# Substitutions in a minibinder against a Weeksellaceae DUF1819 family protein

The target was a DUF1819 family protein from Weeksellaceae, possibly one domain of it: MKKINFSINKSTLLSGYLANFNPEIYEDILEIAYESVIAGNEKVSKLIKSEPTLFSKNTLKSLLLNNAMIDIFRTRILTSEKTKHRVKFFETFRMTFALVDNKFFLCFKALGKENVIEGMKTKRFEDIIKGKPFTMSKKMNKEISKLNLTSLPPIVFVGFKKTTDFIDFINLQYYFDEKIALEVTMRNAVTSTKVDIIKPKNLNNDDDASLAI

The starting design was a 93-residue minibinder: SNDDIEEIYASLLMQISPSSLENPKVREALKKLQKSYSDFEKTGVVSEKFVEDFNEVAKLLGVDPEDFVEELQEFGFDLTVENGKIIIRNKKN

Folding the sequences together gives this model.
Amino acid sequence: MKKINFSINKSTLLSGYLANFNPEIYEDILEIAYESVIAGNEKVSKLIKSEPTLFSKNTLKSLLLNNAMIDIFRTRILTSEKTKHRVKFFETFRMTFALVDNKFFLCFKALGKENVIEGMKTKRFEDIIKGKPFTMSKKMNKEISKLNLTSLPPIVFVGFKKTTDFIDFINLQYYFDEKIALEVTMRNAVTSTKVDIIKPKNLNNDDDASLAI
Amino acid sequence: SNDDIEEIYASLLMQISPSSLENPKVREALKKLQKSYSDFEKTGVVSEKFVEDFNEVAKLLGVDPEDFVEELQEFGFDLTVENGKIIIRNKKN
């Protein structure tokens, strides 16, 4: 039984694996990611409210939410026979990456205005959103190289937007040339119609003109 | 640079989990660290108090100083380990 409905928006300038990305292939994994966003938010929301001085800055809130979500995601992935052999976890000190079927990395990120990832101004993040290979630690590089991949898999963000106590919006986002080149909106199939789209499926011509491969 | 100190600070905060925040010692150490970091934001100076508060949080979270520093040095940040403590310096560009 399908639990999550997917709506896909792609740039016409995508190439390779992501140009033909089919989220249905990864449904069991992406369902767990979706549920982990919800469960992670529920786990920490009361704590955030109970410590207003400690959480006066958004930085700690966002990091705590991300860590709760990835911890729940890891646990659920590793305890399900359908998913445990399909996902490998890699940690650098600053981020945890979940490698799915050796095809792409997932990591959780809060969304800001216009549902774009907020708050990152580091050189590493700038490289990621340009579509450049991201820098890994020596340990992660060693572990990745054992997989004999032809190229470094792309990073796909599990994006979430929170209003007050609730998660309003969950998607997958891939960035190229500093713009969203692939977006997959994820919705609970039980509480929504099969065709419940928050945003247009197609990108404007202006978006196509600004994207590069 | 001041942006580097912000990233080092954020990297420590990324080690925090809901379970770690159940410990009142962790919550109190974080409040102290937030205050000394706020003082850094105002002055641009990495104080001894900030470094002490930083290391107390790292200790309570079980962060290995050598692993923390090694990984951040790979990204070009200016920090070292001295006597089991993380030492942070603010270099100008």

The site on the target combined a hydrophobic patch (Leu47, Leu54, Phe55, Leu60, Leu63, Leu64), bordered by Glu51 and Asn67, with loops carrying Phe93, Arg94, Ser137 and Lys138. Binder helices 1 to 3 covered the patch, while helices 1 and 5 met the loops. Every structure and binding effect described here was predicted by computation rather than measured.

Each candidate was made from the best design so far, the baseline, and compared with it. All substitutions were in the binder.

## Gln15→Ser + Ser17→Arg

Gln15→Ser + Ser17→Arg gave a better predicted binder and became the baseline. In the loop after helix 1, Ser17 had hardly reached the target, whereas the long, positive arginine hydrogen-bonded to target Asn67 and formed a salt bridge with target Asp71. Ser15 gave up glutamine's packing and hydrogen bond with target Phe93. The arginine may have outweighed that loss, but neither substitution was tried alone.

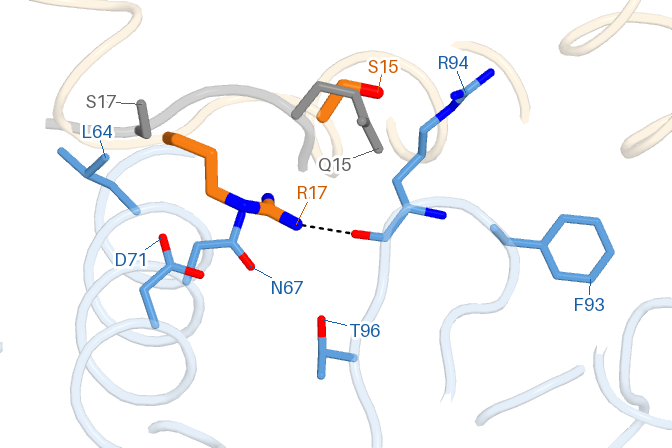
Ser17→Arg + Gln15→Ser near target Asn67, Asp71 and Phe93, with old side chains gray, new ones orange and target residues blue. These views use one predicted model apiece and draw its polar contacts as dashes; some don't hold up in repeat predictions, and the text doesn't count them.

## Met14→Tyr + Phe75→Gln

Met14→Tyr + Phe75→Gln was predicted to weaken binding. In helix 1, tyrosine added a hydrogen bond to the backbone of target Thr96 but lost methionine's contact with target Leu63. In helix 5, Phe75 had rested against target Phe93, Arg124 and Thr135, and glutamine only grazed Arg124. The lost packing may have cost more than the new bond supplied.

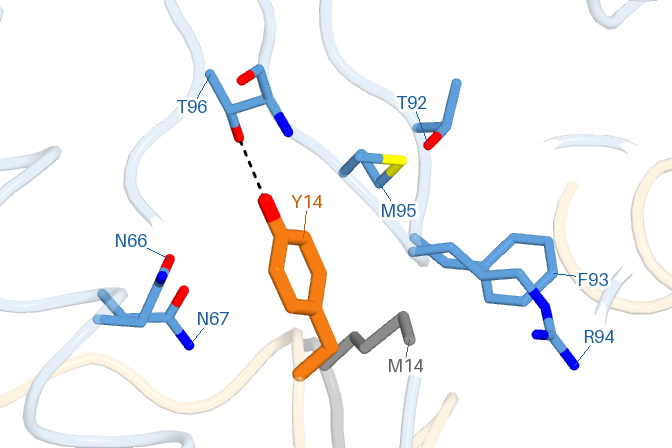
Met14→Tyr beside target Arg94, Met95 and Thr96.

## Met14→Glu + Glu71→Val

The candidate with Met14→Glu + Glu71→Val was a poorer predicted binder. Glu14 gained a salt bridge to target Arg94 but lost contact with target Met95. Val71, in helix 5, still touched target Phe93 but could not keep glutamate's bridge to Arg94. Relocating the charge apparently did not compensate.

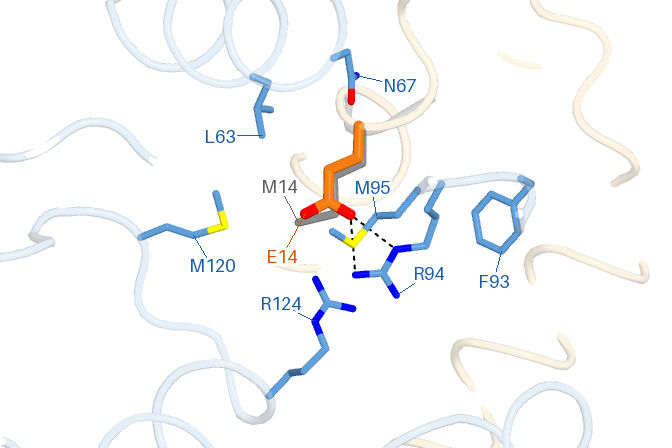
Met14→Glu among target Leu63, Arg94 and Met95.

## Glu71→Gly + Glu74→Trp

Predicted binding weakened with Glu71→Gly + Glu74→Trp. Glycine surrendered the packing against target Phe93 and the bridge to target Arg94, and it also tends to destabilize helices. Glu74 had hydrogen-bonded to the backbone of target Lys138, while tryptophan, despite its size, found no stable partner.

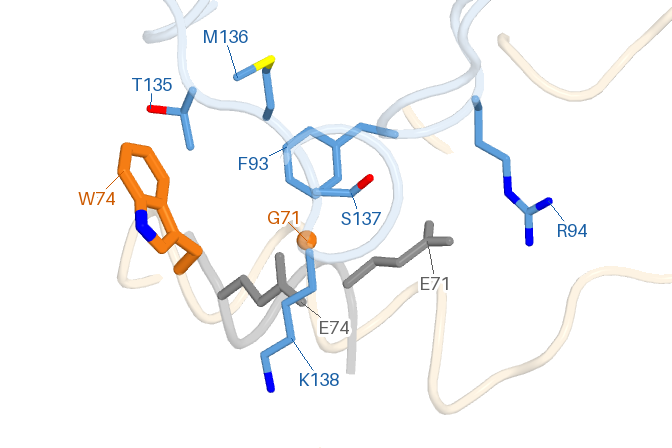
Glu74→Trp + Glu71→Gly near target Phe93, Arg94 and Lys138.

## Val63→Gln + Glu74→Leu

Val63→Gln + Glu74→Leu left predicted binding about the same, so the baseline stayed. Binder loop position 63 only brushed target Arg94 with either side chain. Leu74 exchanged the hydrogen bond to target Lys138 for hydrophobic contact with target Phe93, plausibly an even trade.

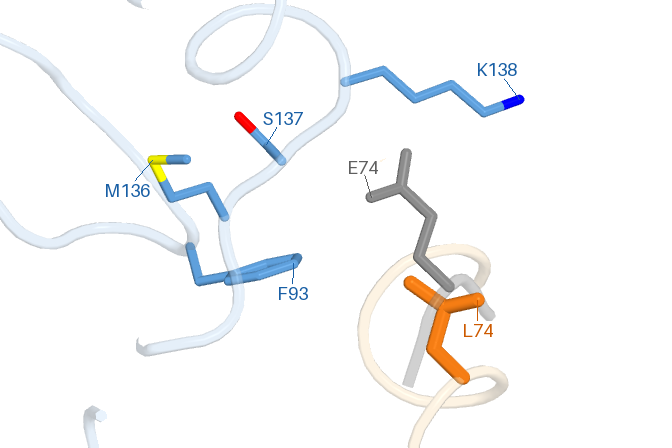
Glu74→Leu with target Phe93, Ser137 and Lys138.

## Gln34→Met + Glu71→Tyr

Gln34→Met + Glu71→Tyr made a poorer predicted binder. Met34, in helix 3, stayed against target Leu54 but lacked glutamine's hydrogen bond to its backbone. Tyr71 lay against target Ser137 instead of engaging Phe93 and Arg94. Each substitution removed a polar interaction, so either could have been responsible.

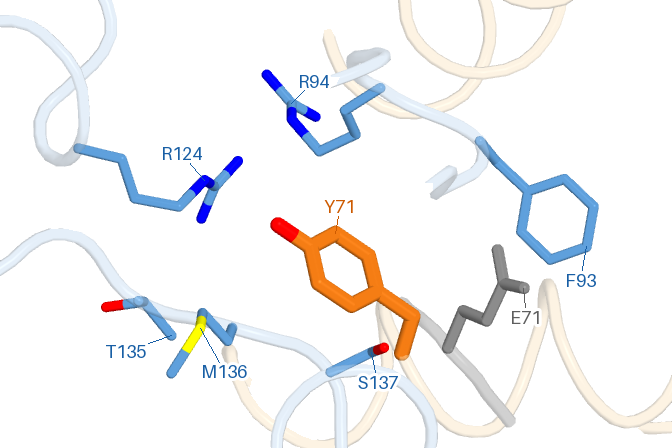
Glu71→Tyr near target Phe93, Arg94 and Ser137.

## Met14→Tyr + Ile16→Val + Leu72→Gln + Phe75→Gln

Met14→Tyr + Ile16→Val + Leu72→Gln + Phe75→Gln was predicted to strengthen binding, and all four were carried forward. Tyr14 spread its ring across target Asn67, Phe93, Arg94 and Met95 and hydrogen-bonded to both the backbone and side chain of target Thr96. Val16 kept the binder loop's backbone bond to Asn67 and added contact with target Leu60. Leu72 had made no lasting contact, and both new glutamines only skimmed the target.

Met14→Tyr + Phe75→Gln had fared worse against the same baseline, so the difference came from Ile16→Val, Leu72→Gln or both, perhaps by letting the tyrosine seat more fully.

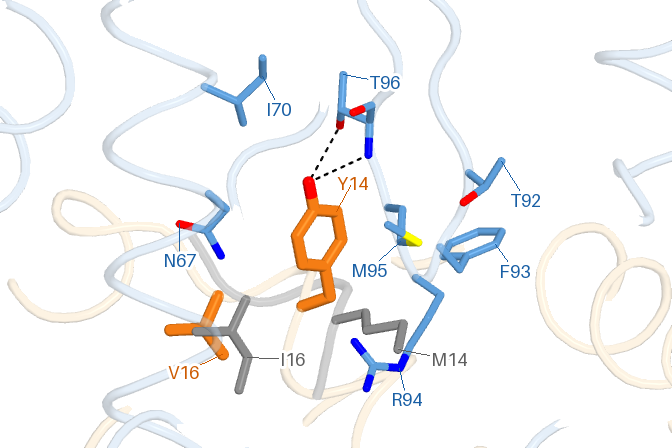
Met14→Tyr + Ile16→Val with target Asn67, Phe93, Arg94, Met95 and Thr96.

## Asp67→His + Glu71→Gln

With Asp67→His + Glu71→Gln, predicted binding was essentially unchanged, and the pair was not kept. Both helix 5 positions largely withdrew from target Phe93, whose backbone Glu71 had hydrogen-bonded in this baseline. Binder Pro18 and Leu21 gained hydrophobic contacts, which may have compensated.

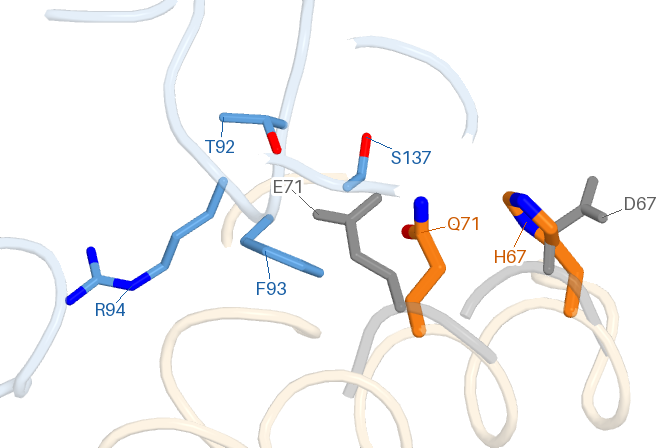
Glu71→Gln + Asp67→His beside target Thr92, Phe93 and Ser137.

## Arg17→Ala + Lys31→Glu + Glu71→Gly + Glu74→Arg

Arg17→Ala + Lys31→Glu + Glu71→Gly + Glu74→Arg produced a far poorer predicted binder. Ala17 lost the salt bridge to target Asp71, and Glu31 in helix 3 put a negative charge near target Glu51. Gly71 shed most contact with target Thr92, Phe93 and Ser137. Arg74 lay along target Phe93, Ser137 and Lys138, apparently too little to offset these liabilities.

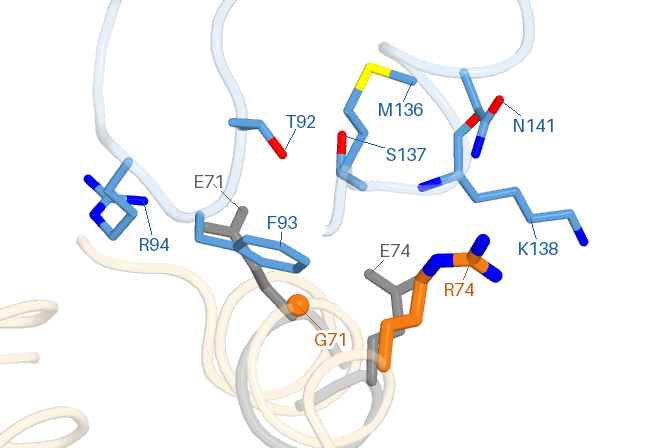
Glu74→Arg + Glu71→Gly near target Phe93, Ser137 and Lys138.

## Tyr14→Val + Val16→Gln + Arg27→Lys + Glu74→Tyr

Tyr14→Val + Val16→Gln + Arg27→Lys + Glu74→Tyr was predicted to weaken binding greatly. The replaced residues had engaged target Thr96, Leu60, Glu51 and Lys138, respectively. This candidate could not be placed reliably on the target, so there were no new contacts to interpret.

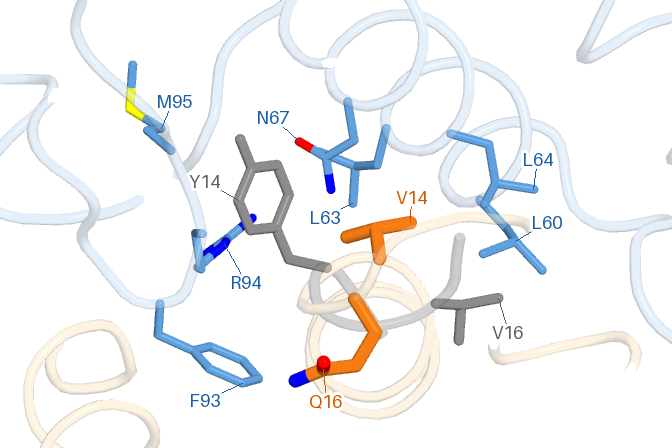
Tyr14→Val + Val16→Gln with target Leu60, Asn67 and Arg94.

## Arg17→Ser + Pro18→Val + Leu30→Ile + Gln75→Met

Arg17→Ser + Pro18→Val + Leu30→Ile + Gln75→Met was a comparable predicted binder, leaving the baseline in place. Ser17 lost the bridge to target Asp71, Val18 kept most of proline's contacts, and Ile30 remained on target Leu54. Met75 added packing against target Arg124. The bridge therefore seemed dispensable, at least in this combination.

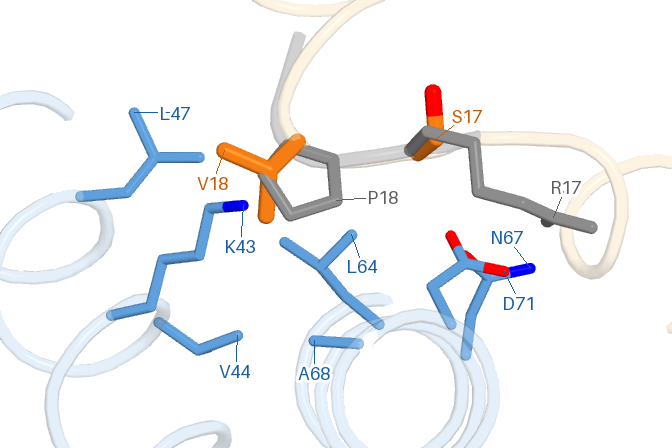
Pro18→Val + Arg17→Ser near target Lys43, Leu47, Leu64 and Asp71.

## Asp3→Glu + Lys31→Trp

Asp3→Glu + Lys31→Trp made little difference to predicted binding and was not retained. Position 3, early in helix 1, loosened its contact with target Lys121. Tryptophan only grazed target Thr53 and Leu54, where lysine had packed, suggesting that these contacts contributed little.

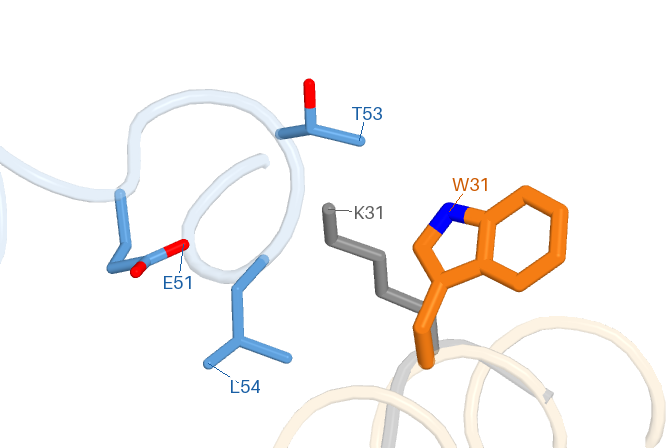
Lys31→Trp beside target Glu51, Thr53 and Leu54.

## Leu13→Gly + Tyr14→Gln + Leu21→Gln + Glu74→Val

A much poorer predicted binder resulted from Leu13→Gly + Tyr14→Gln + Leu21→Gln + Glu74→Val. Glycine removed the side chain covering target Leu60 and Leu63, and Gln14 lost tyrosine's contacts from target Phe93 through Thr96. Gln21 set a polar amide against target Leu47 and Phe55, while Val74 let go of target Lys138. The binder also shifted on the target, plausibly because so much hydrophobic anchoring had gone.

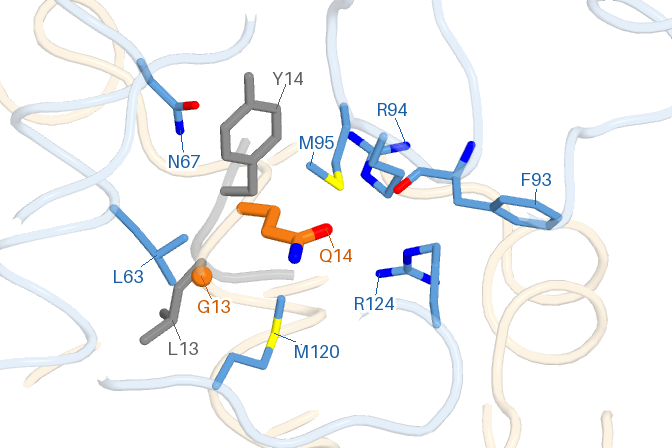
Tyr14→Gln + Leu13→Gly near target Leu63, Asn67 and Arg94.

## Pro18→Thr + Leu21→Ile

Pro18→Thr + Leu21→Ile was predicted to strengthen binding and became the baseline. In helix 2, Thr18 kept proline's contacts with target Lys43, Leu47 and Leu64 but not Ala68. Ile21 met target Leu54 and Phe55, as leucine had. These contacts did not explain the gain.

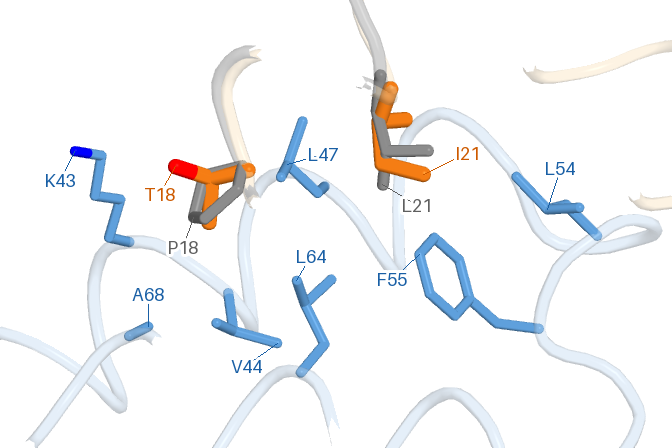
Pro18→Thr + Leu21→Ile among target Lys43, Leu47, Leu54, Phe55 and Leu64.

## Arg27→Asn + Glu71→Met

Predicted binding weakened sharply with Arg27→Asn + Glu71→Met. In helix 3, Arg27 had formed a salt bridge with target Glu51 and leaned on target Leu54, whereas the shorter, neutral asparagine offered only a hydrogen bond to Glu51. Met71 still touched target Phe93 and Ser137 but lost the bond to the Phe93 backbone. Weakening two separate polar anchors probably accounted for the drop.

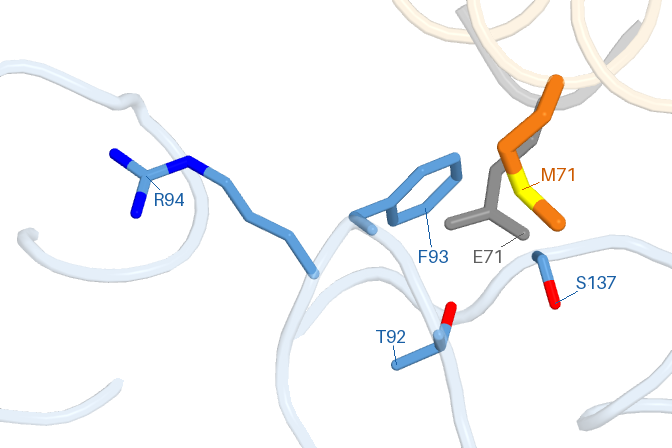
Glu71→Met with target Thr92, Phe93 and Ser137.

## Tyr14→Glu + Arg27→His

Tyr14→Glu + Arg27→His gave a far poorer predicted binder. Glu14 kept the backbone bond to target Asn67 but lost target Met95 and Thr96. His27 still reached target Glu51 and Leu54, though this mostly neutral side chain made a hydrogen bond in place of the salt bridge. Either loss could have dominated.

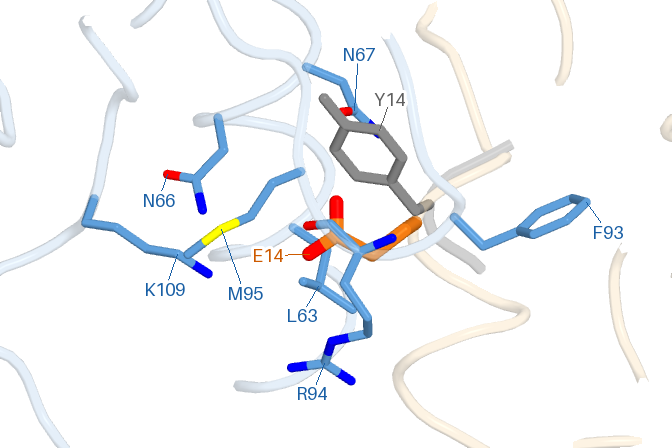
Tyr14→Glu near target Leu63, Asn67, Arg94 and Met95.

## The final design and what the target wants

The best design carried Met14→Tyr + Gln15→Ser + Ile16→Val + Ser17→Arg + Pro18→Thr + Leu21→Ile + Leu72→Gln + Phe75→Gln. It was a far better predicted binder than the start, with a confidently modelled interface.

Its sequence was: SNDDIEEIYASLLYSVRTSSIENPKVREALKKLQKSYSDFEKTGVVSEKFVEDFNEVAKLLGVDPEDFVEEQQEQGFDLTVENGKIIIRNKKN

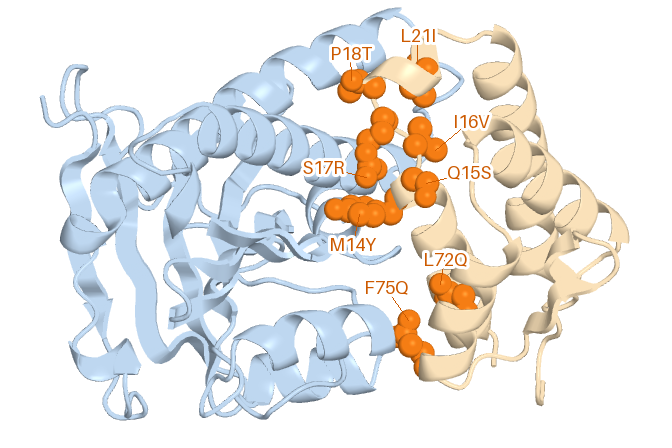
The final complex, with the target pale blue, the binder pale orange and side chains that differ from the start as orange spheres.

Because substitutions always came in groups, preferences at single positions remained inferences. The predictions favored covering the target's hydrophobic patch with binder Leu13, Val16, Thr18 and Ile21. At position 14 they favored tyrosine, able both to pack and to hydrogen-bond with target Thr96, when accompanied by Val16 and Gln72.

Around that core, they favored Arg27 opposite target Glu51 and Glu71 beside target Phe93, with glutamine tolerated at binder position 71. Arg17 complemented target Asp71 but appeared replaceable, as did binder Glu74. They disfavored combinations that stripped bulk from binder positions 13 and 14, replaced Arg27, put glycine or a hydrophobic side chain at binder position 71, or set an acid next to target Glu51.